# Fitting a helical minibinder to a methionine-rich surface

Helices that mix methionine and leucine with glutamine and charged residues pose a double chemical problem: a partner must cover flexible, oily side chains without stranding their polar neighbors away from water. The target here, nucleoid-associated protein DFP99_1214 from Weissella soli, presented such a surface.

Target sequence: MFGGNNMQQMMKQVQKIQKEMETEQEKIEATDYIGSAPQDLVRATVAGDRSLKDLQIKPEIVDPDDVENLQDMIIIAVNEALKQVDDDTKQRLGKYTGQLGL

Starting minibinder, 89 residues in three helices: SEDLKAIFKAIEELDDDDDEIVMTEMFMSVLGAWIAGLESWLERNKGRPSSAMEEIKEIIKALEKMKKEAAKLLKELKAEKEKEKKKKN

The two are predicted to dock like this:
Amino acid sequence: MFGGNNMQQMMKQVQKIQKEMETEQEKIEATDYIGSAPQDLVRATVAGDRSLKDLQIKPEIVDPDDVENLQDMIIIAVNEALKQVDDDTKQRLGKYTGQLGL
Amino acid sequence: SEDLKAIFKAIEELDDDDDEIVMTEMFMSVLGAWIAGLESWLERNKGRPSSAMEEIKEIIKALEKMKKEAAKLLKELKAEKEKEKKKKN
Repeated sequence: MFGGNNMQQMMKQVQKIQKEMETEQEKIEATDYIGSAPQDLVRATVAGDRSLKDLQIKPEIVDPDDVENLQDMIIIAVNEALKQVDDDTKQRLGKYTGQLGL
Repeated sequence: SEDLKAIFKAIEELDDDDDEIVMTEMFMSVLGAWIAGLESWLERNKGRPSSAMEEIKEIIKALEKMKKEAAKLLKELKAEKEKEKKKKN
């Protein structure tokens, strides 16, 4: 094993992968992910850092006598948006596990 | 991270003739800084279990393994340097 030459090659590979991964992380954090309840009654927008940015609620689901249904629809929409973040993060970053020799 | 950018810039300024021990120590510093950044990111985003967080944990494991291998190489390099010093004396 050539220590100095092998180390320089590993450093170049690590630097390349780190830069690519950092770029993908920045793209995720700049992306808005939209989750919807059935019939688009509630729409949640979540940023790639998992912060909730927006909720759009159709007036039809707003019933003072049935607040539980509104809560359920909001939960569905938000969880769907968070799932989109997870799926996209795995798709974009999952390849780097293999490139780092895992 | 700004820490990783600074370390990589310092490495680019090293001469090709620089000591293998120095290069290995700097590589370990790069890996350490990257691991720390990823661990900080996981801490800020902990909450519900997610497969995305598990992917980041696997990347951390890979970086820790590389760091262990670099530490082993560093030990070997230092031992060889000690042998060379004894031959010169």

All structures, and every verdict on whether binding rose, fell or held, came from computation rather than measurement. Each variant was built on and compared with the best design so far, called the parent. Target residues are labelled as such; all others belong to the binder.

## Helix 2 and the flanking helices

L4->F + F27->D was predicted to weaken binding greatly. In the parent, L4 on helix 1 lay against target Q18, while F27 on helix 2 nestled among target M7, M10, M11 and V14. The variant could not be placed reliably. A carboxylate in that oily patch was the likelier culprit, although neither mutation was tested alone.

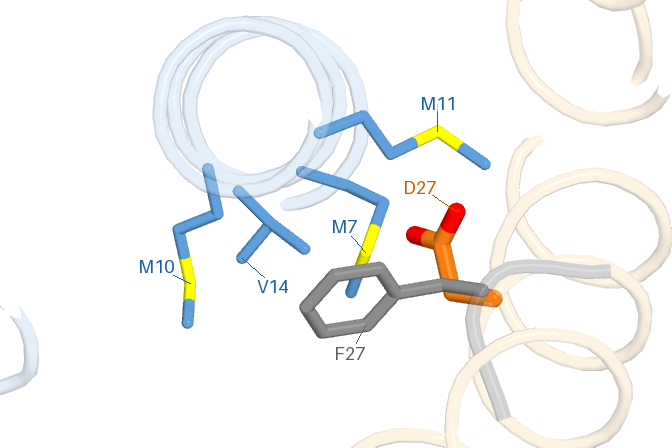
F27->D laid onto the parent's pose, with the old side chain gray, the new one orange and target M7, M10, M11 and V14 blue. These views use one predicted model apiece and draw its polar contacts as dashes; the text goes by what most predictions agree on, which may be fewer bonds.

S1->G + E20->Q + F27->N + I59->S was predicted to destabilize the complex severely. S1 and E20 had only grazed target E22 and G4, respectively, whereas I59 on helix 3 had rested on target M21 and T97. No dependable pose emerged, plausibly because small polar groups at 27 and 59 could not replace the hydrophobic packing.

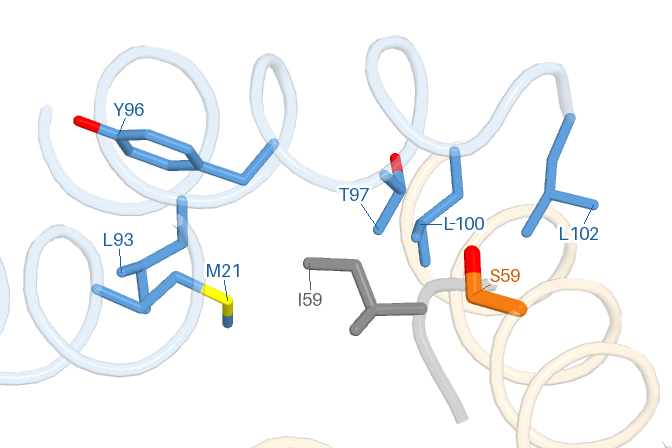
I59->S beside target M21, L93, Y96, T97, L100 and L102.

M66->V, on helix 3, left predicted binding about the same and was not kept. Methionine had contacted target L100, and valine met target F2 instead. Elsewhere, F8 reached target Q18 and L73 reached target M7, suggesting an even trade of contacts.

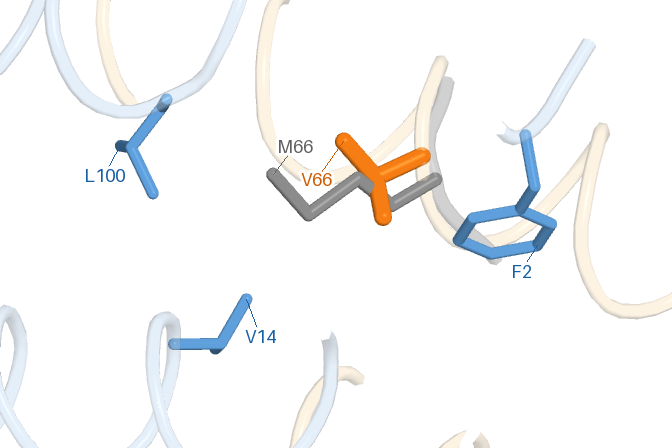
M66->V with target F2, V14 and L100.

I11->F + A52->D + E55->N + M66->E was predicted to weaken binding. I11 had touched target M11, A52 target T89 and M66 target L100, while E55 had hydrogen-bonded to target T97. The new arrangement was uncertain. Placing acids at two packing positions may have hurt, since charges are costly to strip of water.

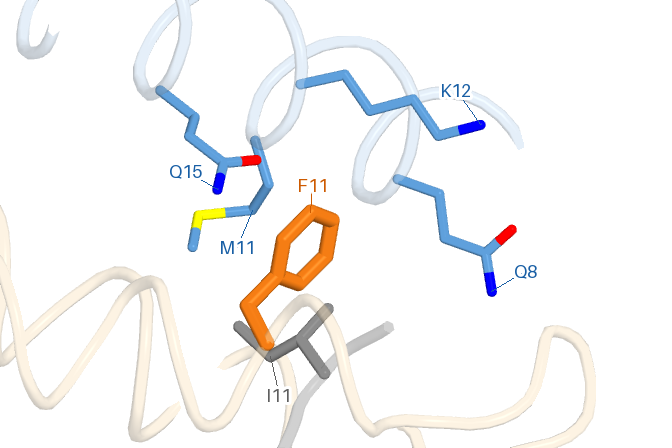
I11->F near target Q8, M11, K12 and Q15.

With F27->L + L31->Y + S50->D + M66->F, binding was predicted to weaken sharply. L31 had skimmed target V14 beside the F27 patch, loop residue S50 had met target D86, and M66 had covered target L100. Without a trustworthy pose, the lost ring at 27, crowding by new rings and repulsion between aspartates all remained possible causes.

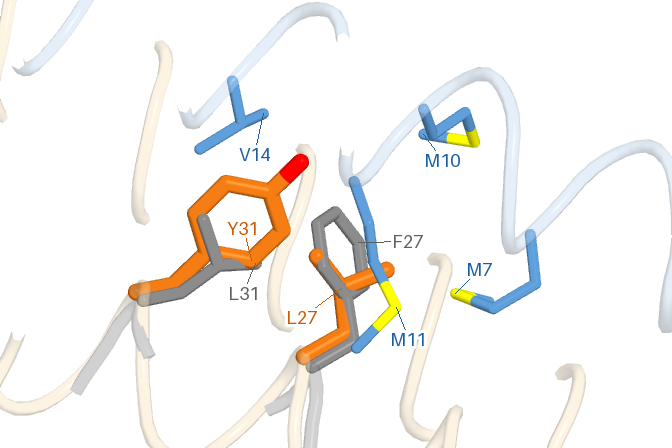
F27->L + L31->Y laid onto the parent's pose, with target M7, M10, M11 and V14.

## The connecting loop and the faces of helices 2 and 3

K46->L was predicted to strengthen binding, and this variant became the parent. Neither side chain at this loop position held a lasting contact with the target, so any effect seemed indirect. Nearby, W41 gained packing against target I28 and L93, and N45 formed a hydrogen bond to target R50, while E55 lost its bond to target T97.

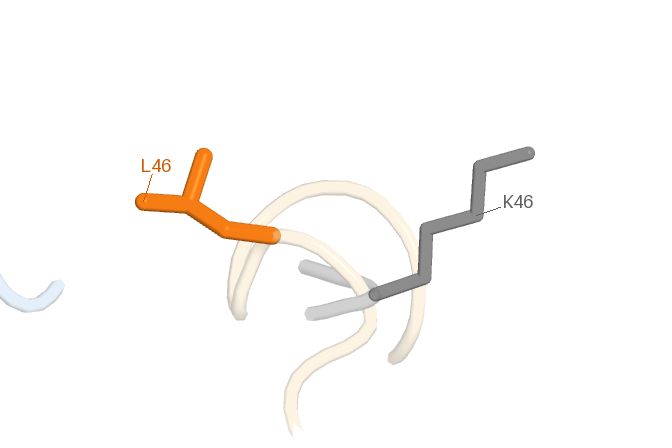
K46->L, with no target residue close enough to be drawn.

F27->I + W34->Q + R44->L + I59->L was predicted to destabilize the complex greatly. F27 had covered target M11 and V14, and W34 had spanned target I17, Q18, M21 and L100. R44 had formed a salt bridge with target E29, and I59 had met target L100 and L102. The variant found no convincing placement, perhaps because two aromatic groups and a charge pair vanished together.

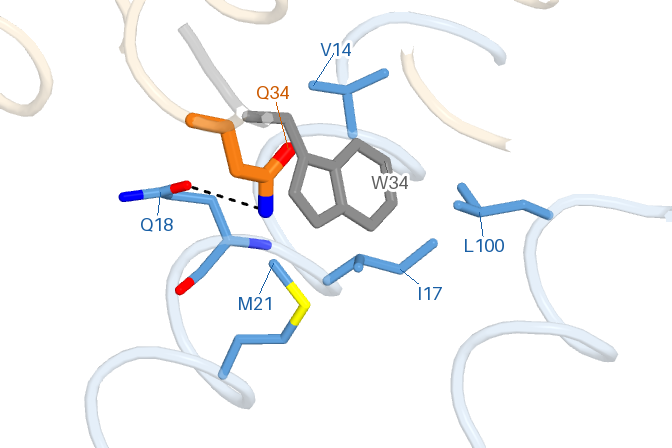
W34->Q among target V14, I17, Q18, M21 and L100.

The helix 3 pair E55->T + L73->F was predicted to stabilize the complex and was carried forward. E55 had only brushed target L93 and T97, whereas threonine, with its methyl group, settled against target L93. L73 had lacked a steady partner, but phenylalanine reached target F2, G3 and M7. L38 also gained contact with target M21, and W41 a hydrogen bond to target E29. Better nonpolar coverage was a reasonable explanation, with the credit undivided.

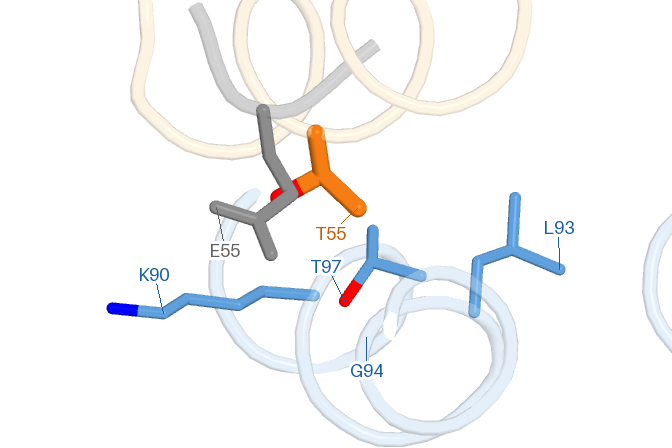
E55->T alongside target K90, L93, G94 and T97.

L38->A, on helix 2, was predicted to weaken binding. Leucine had leaned on target M21, which alanine no longer reached. One helical turn away, W41 lost its packing against target Q25 and L93 and its bond to target E29. A longer side chain at 38 therefore seemed to support the surrounding interface.

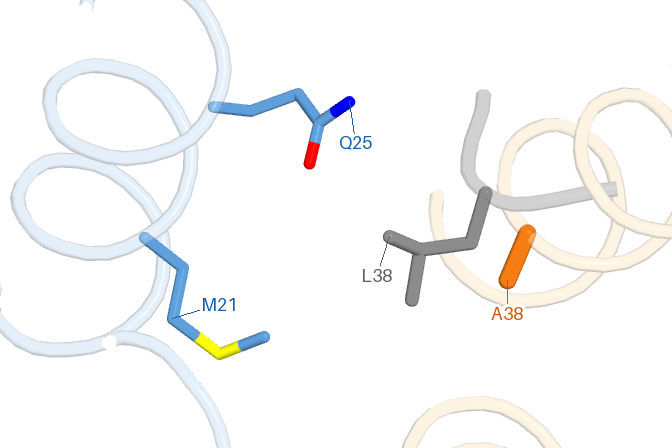
L38->A facing target M21 and Q25.

## The polar margins and the middle of helix 2

E12->N + E20->S + N45->T + E58->Y was predicted to leave stability essentially unchanged, so the parent stayed. Position 12 still grazed target Q15. S20 gave up a hydrogen bond to the backbone of target G4, and T45 touched target R50 without the former hydrogen bond. Y58 lay more fully against target T97 and L102 than glutamate had, possibly offsetting those losses.

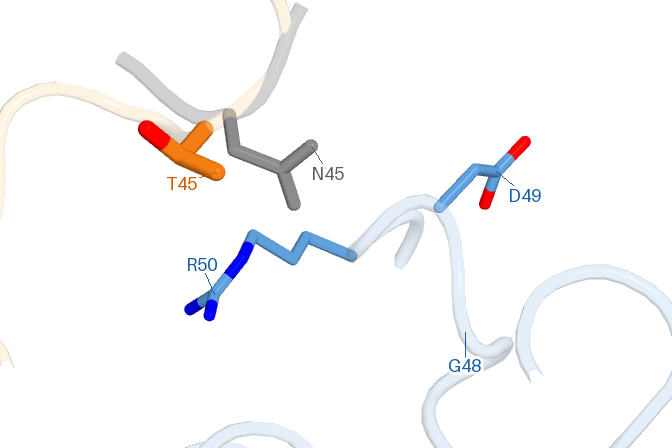
N45->T next to target G48, D49 and R50.

A52->G made no appreciable difference to predicted binding and was set aside. Alanine, early in helix 3, had sat against target D86 and T89. Glycine offered a backbone hydrogen bond to target D86 instead, which may have compensated for the missing methyl group.

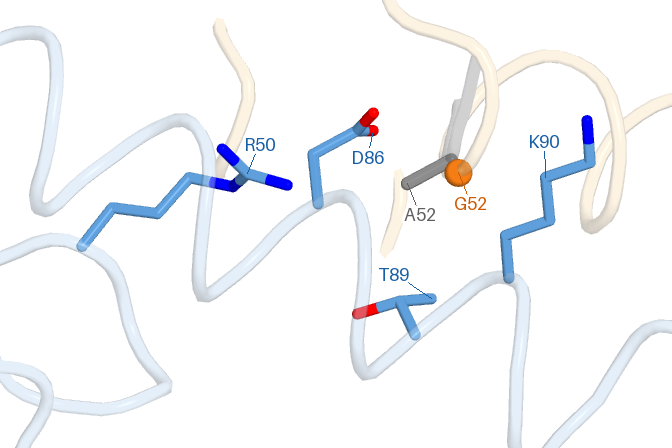
A52->G with target R50, D86, T89 and K90.

For L38->Q + E58->V, the complex was predicted to be about as stable as before, and the parent was retained. Glutamine preserved the contact with target M21 and added a hydrogen bond to target Q25, while position 58 remained marginal. The pose also shifted: helix 1 lost contacts with target M11, Q15 and Q18 as L4 moved to target V14, Q99 and L100. That rearrangement obscured the value of the new bond.

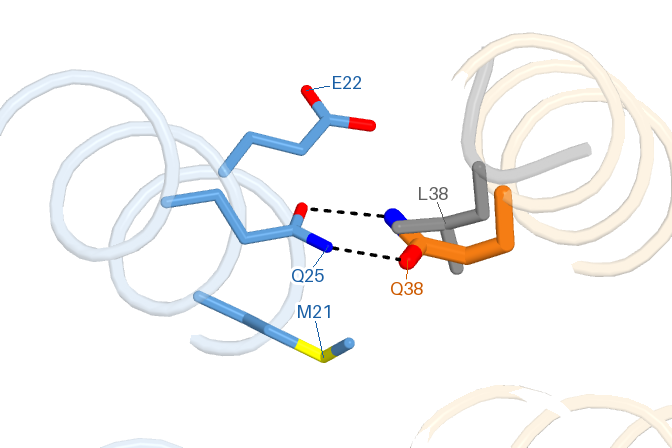
L38->Q beside target M21, E22 and Q25.

W34->S was predicted to destabilize the complex. The indole had spread across target V14, I17, Q18, M21 and L100, but serine reached only target Q18. Although it formed a hydrogen bond there, this apparently could not repay the loss of broad nonpolar coverage.

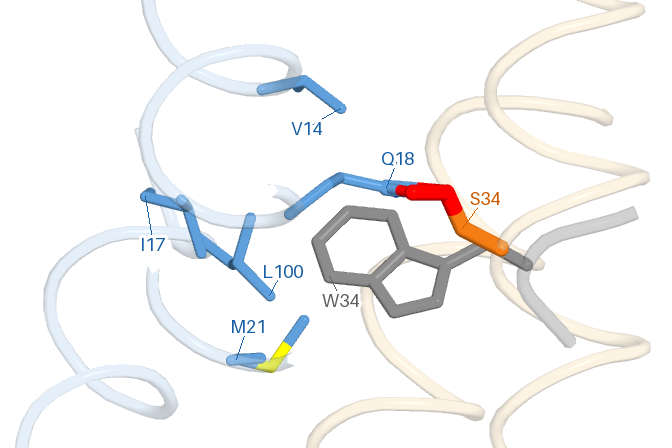
W34->S facing target V14, I17, Q18, M21 and L100.

S1->P + D16->Q was predicted to preserve binding at roughly the parent's level and was not adopted. Proline dropped the hydrogen bond from S1 to target E22, and glutamine merely brushed target Q8, to which loop residue D16 had been hydrogen-bonded. These peripheral bonds seemed to be worth little, perhaps because water could substitute.

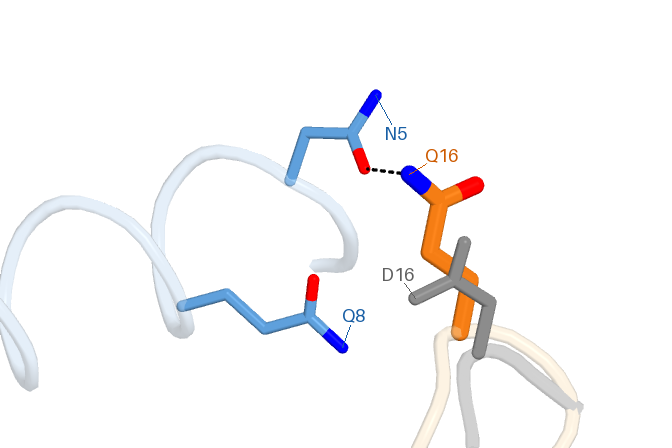
D16->Q near target N5 and Q8.

F8->Y + W34->F + L38->Q + G47->T was predicted to strengthen binding, and all four mutations entered the parent. Y8 kept target Q15 and added target K12. F34 retained target V14, I17, Q18 and M21, giving up target L100, which I59 picked up. Q38 again combined packing against target M21 with a hydrogen bond to target Q25, while position 47 still had no steady partner. No mutation was isolated, but a phenyl ring appeared sufficient at 34, and glutamine's methylenes and amide plausibly suited the mixed surface opposite 38.

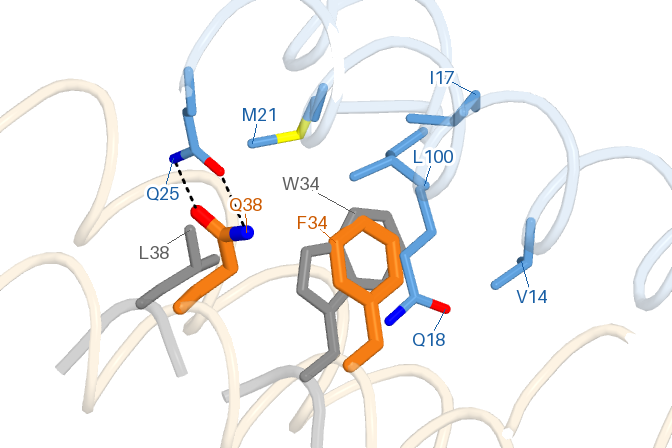
W34->F + L38->Q with target V14, I17, Q18, M21, Q25 and L100.

## The two ends of the interface

D17->Y + S50->G was predicted to stabilize the complex and became the parent. Position 17, at the start of helix 2, held no persistent target contact before or after, and glycine removed the hydrogen bond from S50 to target D86. These local contacts did not explain the gain. A subtle repositioning may have contributed, since M26 now met target M11, V30 target Q15 and S51 target K90.

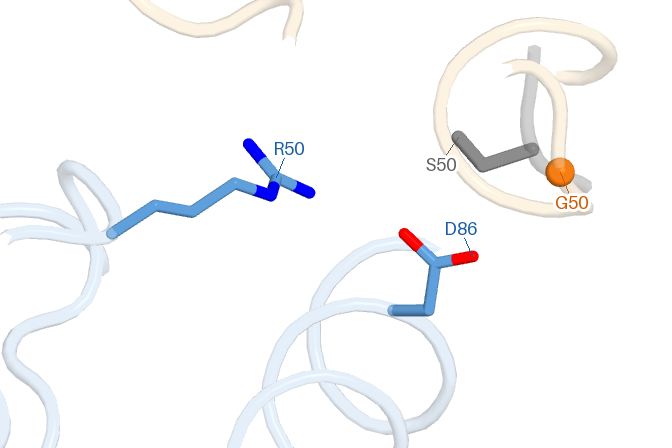
S50->G beside target R50 and D86.

V30->L + W41->Q + A52->H + E69->F was predicted to weaken binding. L30 exchanged target M11 for target V14, H52 hydrogen-bonded to target D86 and traded target T89 for target R50, and F69 added target M1 to the existing contact with target F2. However, W41 had packed against target Q25 and T89 and bonded to target E29, whereas glutamine only skimmed target Q25 and E29. Losing the indole may have outweighed the additions.

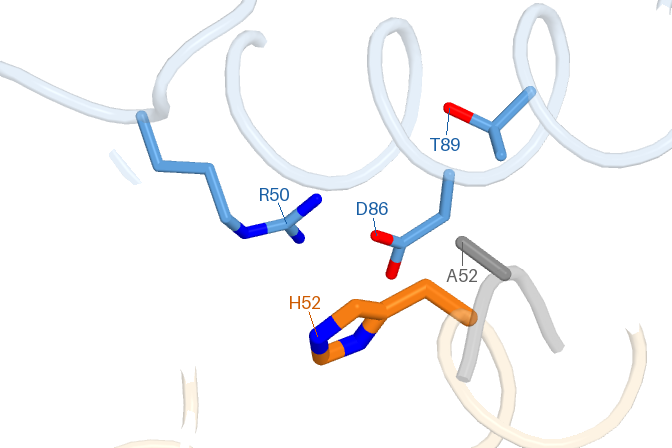
A52->H among target R50, D86 and T89.

F27->I + I56->P was predicted to destabilize the complex severely. F27 had contacted target F2, M7, M10, M11 and V14, of which isoleucine kept only M7 and M11. P56 sat more closely against target M21 and L93 than I56 had, but proline lacks the backbone NH that a helix needs. Along helix 3, I59 lost target T97 and M66 lost target L100. Reduced coverage, helix strain or both could have been responsible.

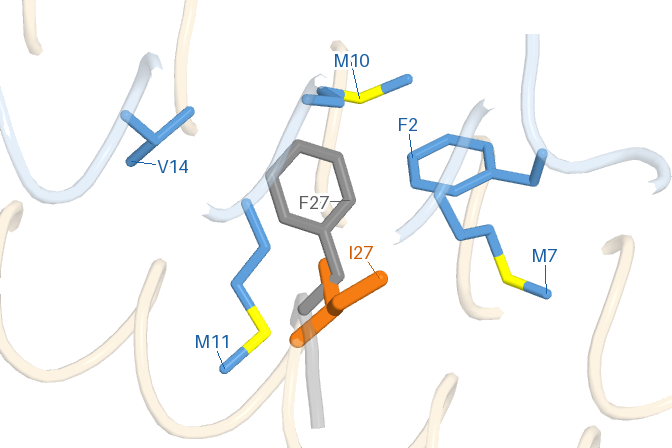
F27->I with target F2, M7, M10, M11 and V14.

## The interface as a whole

The best design was the parent produced by D17->Y + S50->G, and it was predicted to bind far more strongly than the start. In all, it carried F8->Y + D17->Y + W34->F + L38->Q + K46->L + G47->T + S50->G + E55->T + L73->F.

Final sequence: SEDLKAIYKAIEELDDYDDEIVMTEMFMSVLGAFIAGQESWLERNLTRPGSAMETIKEIIKALEKMKKEAAKFLKELKAEKEKEKKKKN

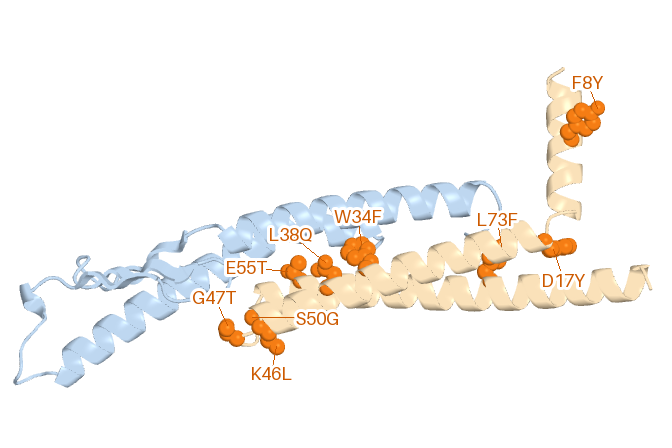
The final complex, with the target pale blue, the binder pale orange and side chains that differ from the start as orange spheres.

The predictions favored an interface carried by aromatic residues along helix 2. F27 covered the patch around target M7, M10, M11 and V14, supported by M23, M26, V30 and L31. Every variant that replaced it fared far worse, though each also bore other mutations. Position 34 suited phenylalanine or tryptophan against target V14, I17, Q18 and M21. Position 38 suited the reach of leucine or glutamine, and W41 combined packing with a hydrogen bond to target E29.

On helix 3, the favored design set threonine at 55 against target L93, nonpolar I59, L63 and M66 around target L100, and phenylalanine at 73 against target F2 and M7. Leucine was preferred to lysine at loop position 46, apparently for indirect reasons.

The predictions argued against small side chains at 34 and 38 and, less directly, against replacing F27 or W41, putting charges on nonpolar patches, or placing proline within helix 3. Several hydrogen bonds at the margins appeared expendable, whereas broad coverage of the target's hydrophobic surface did not.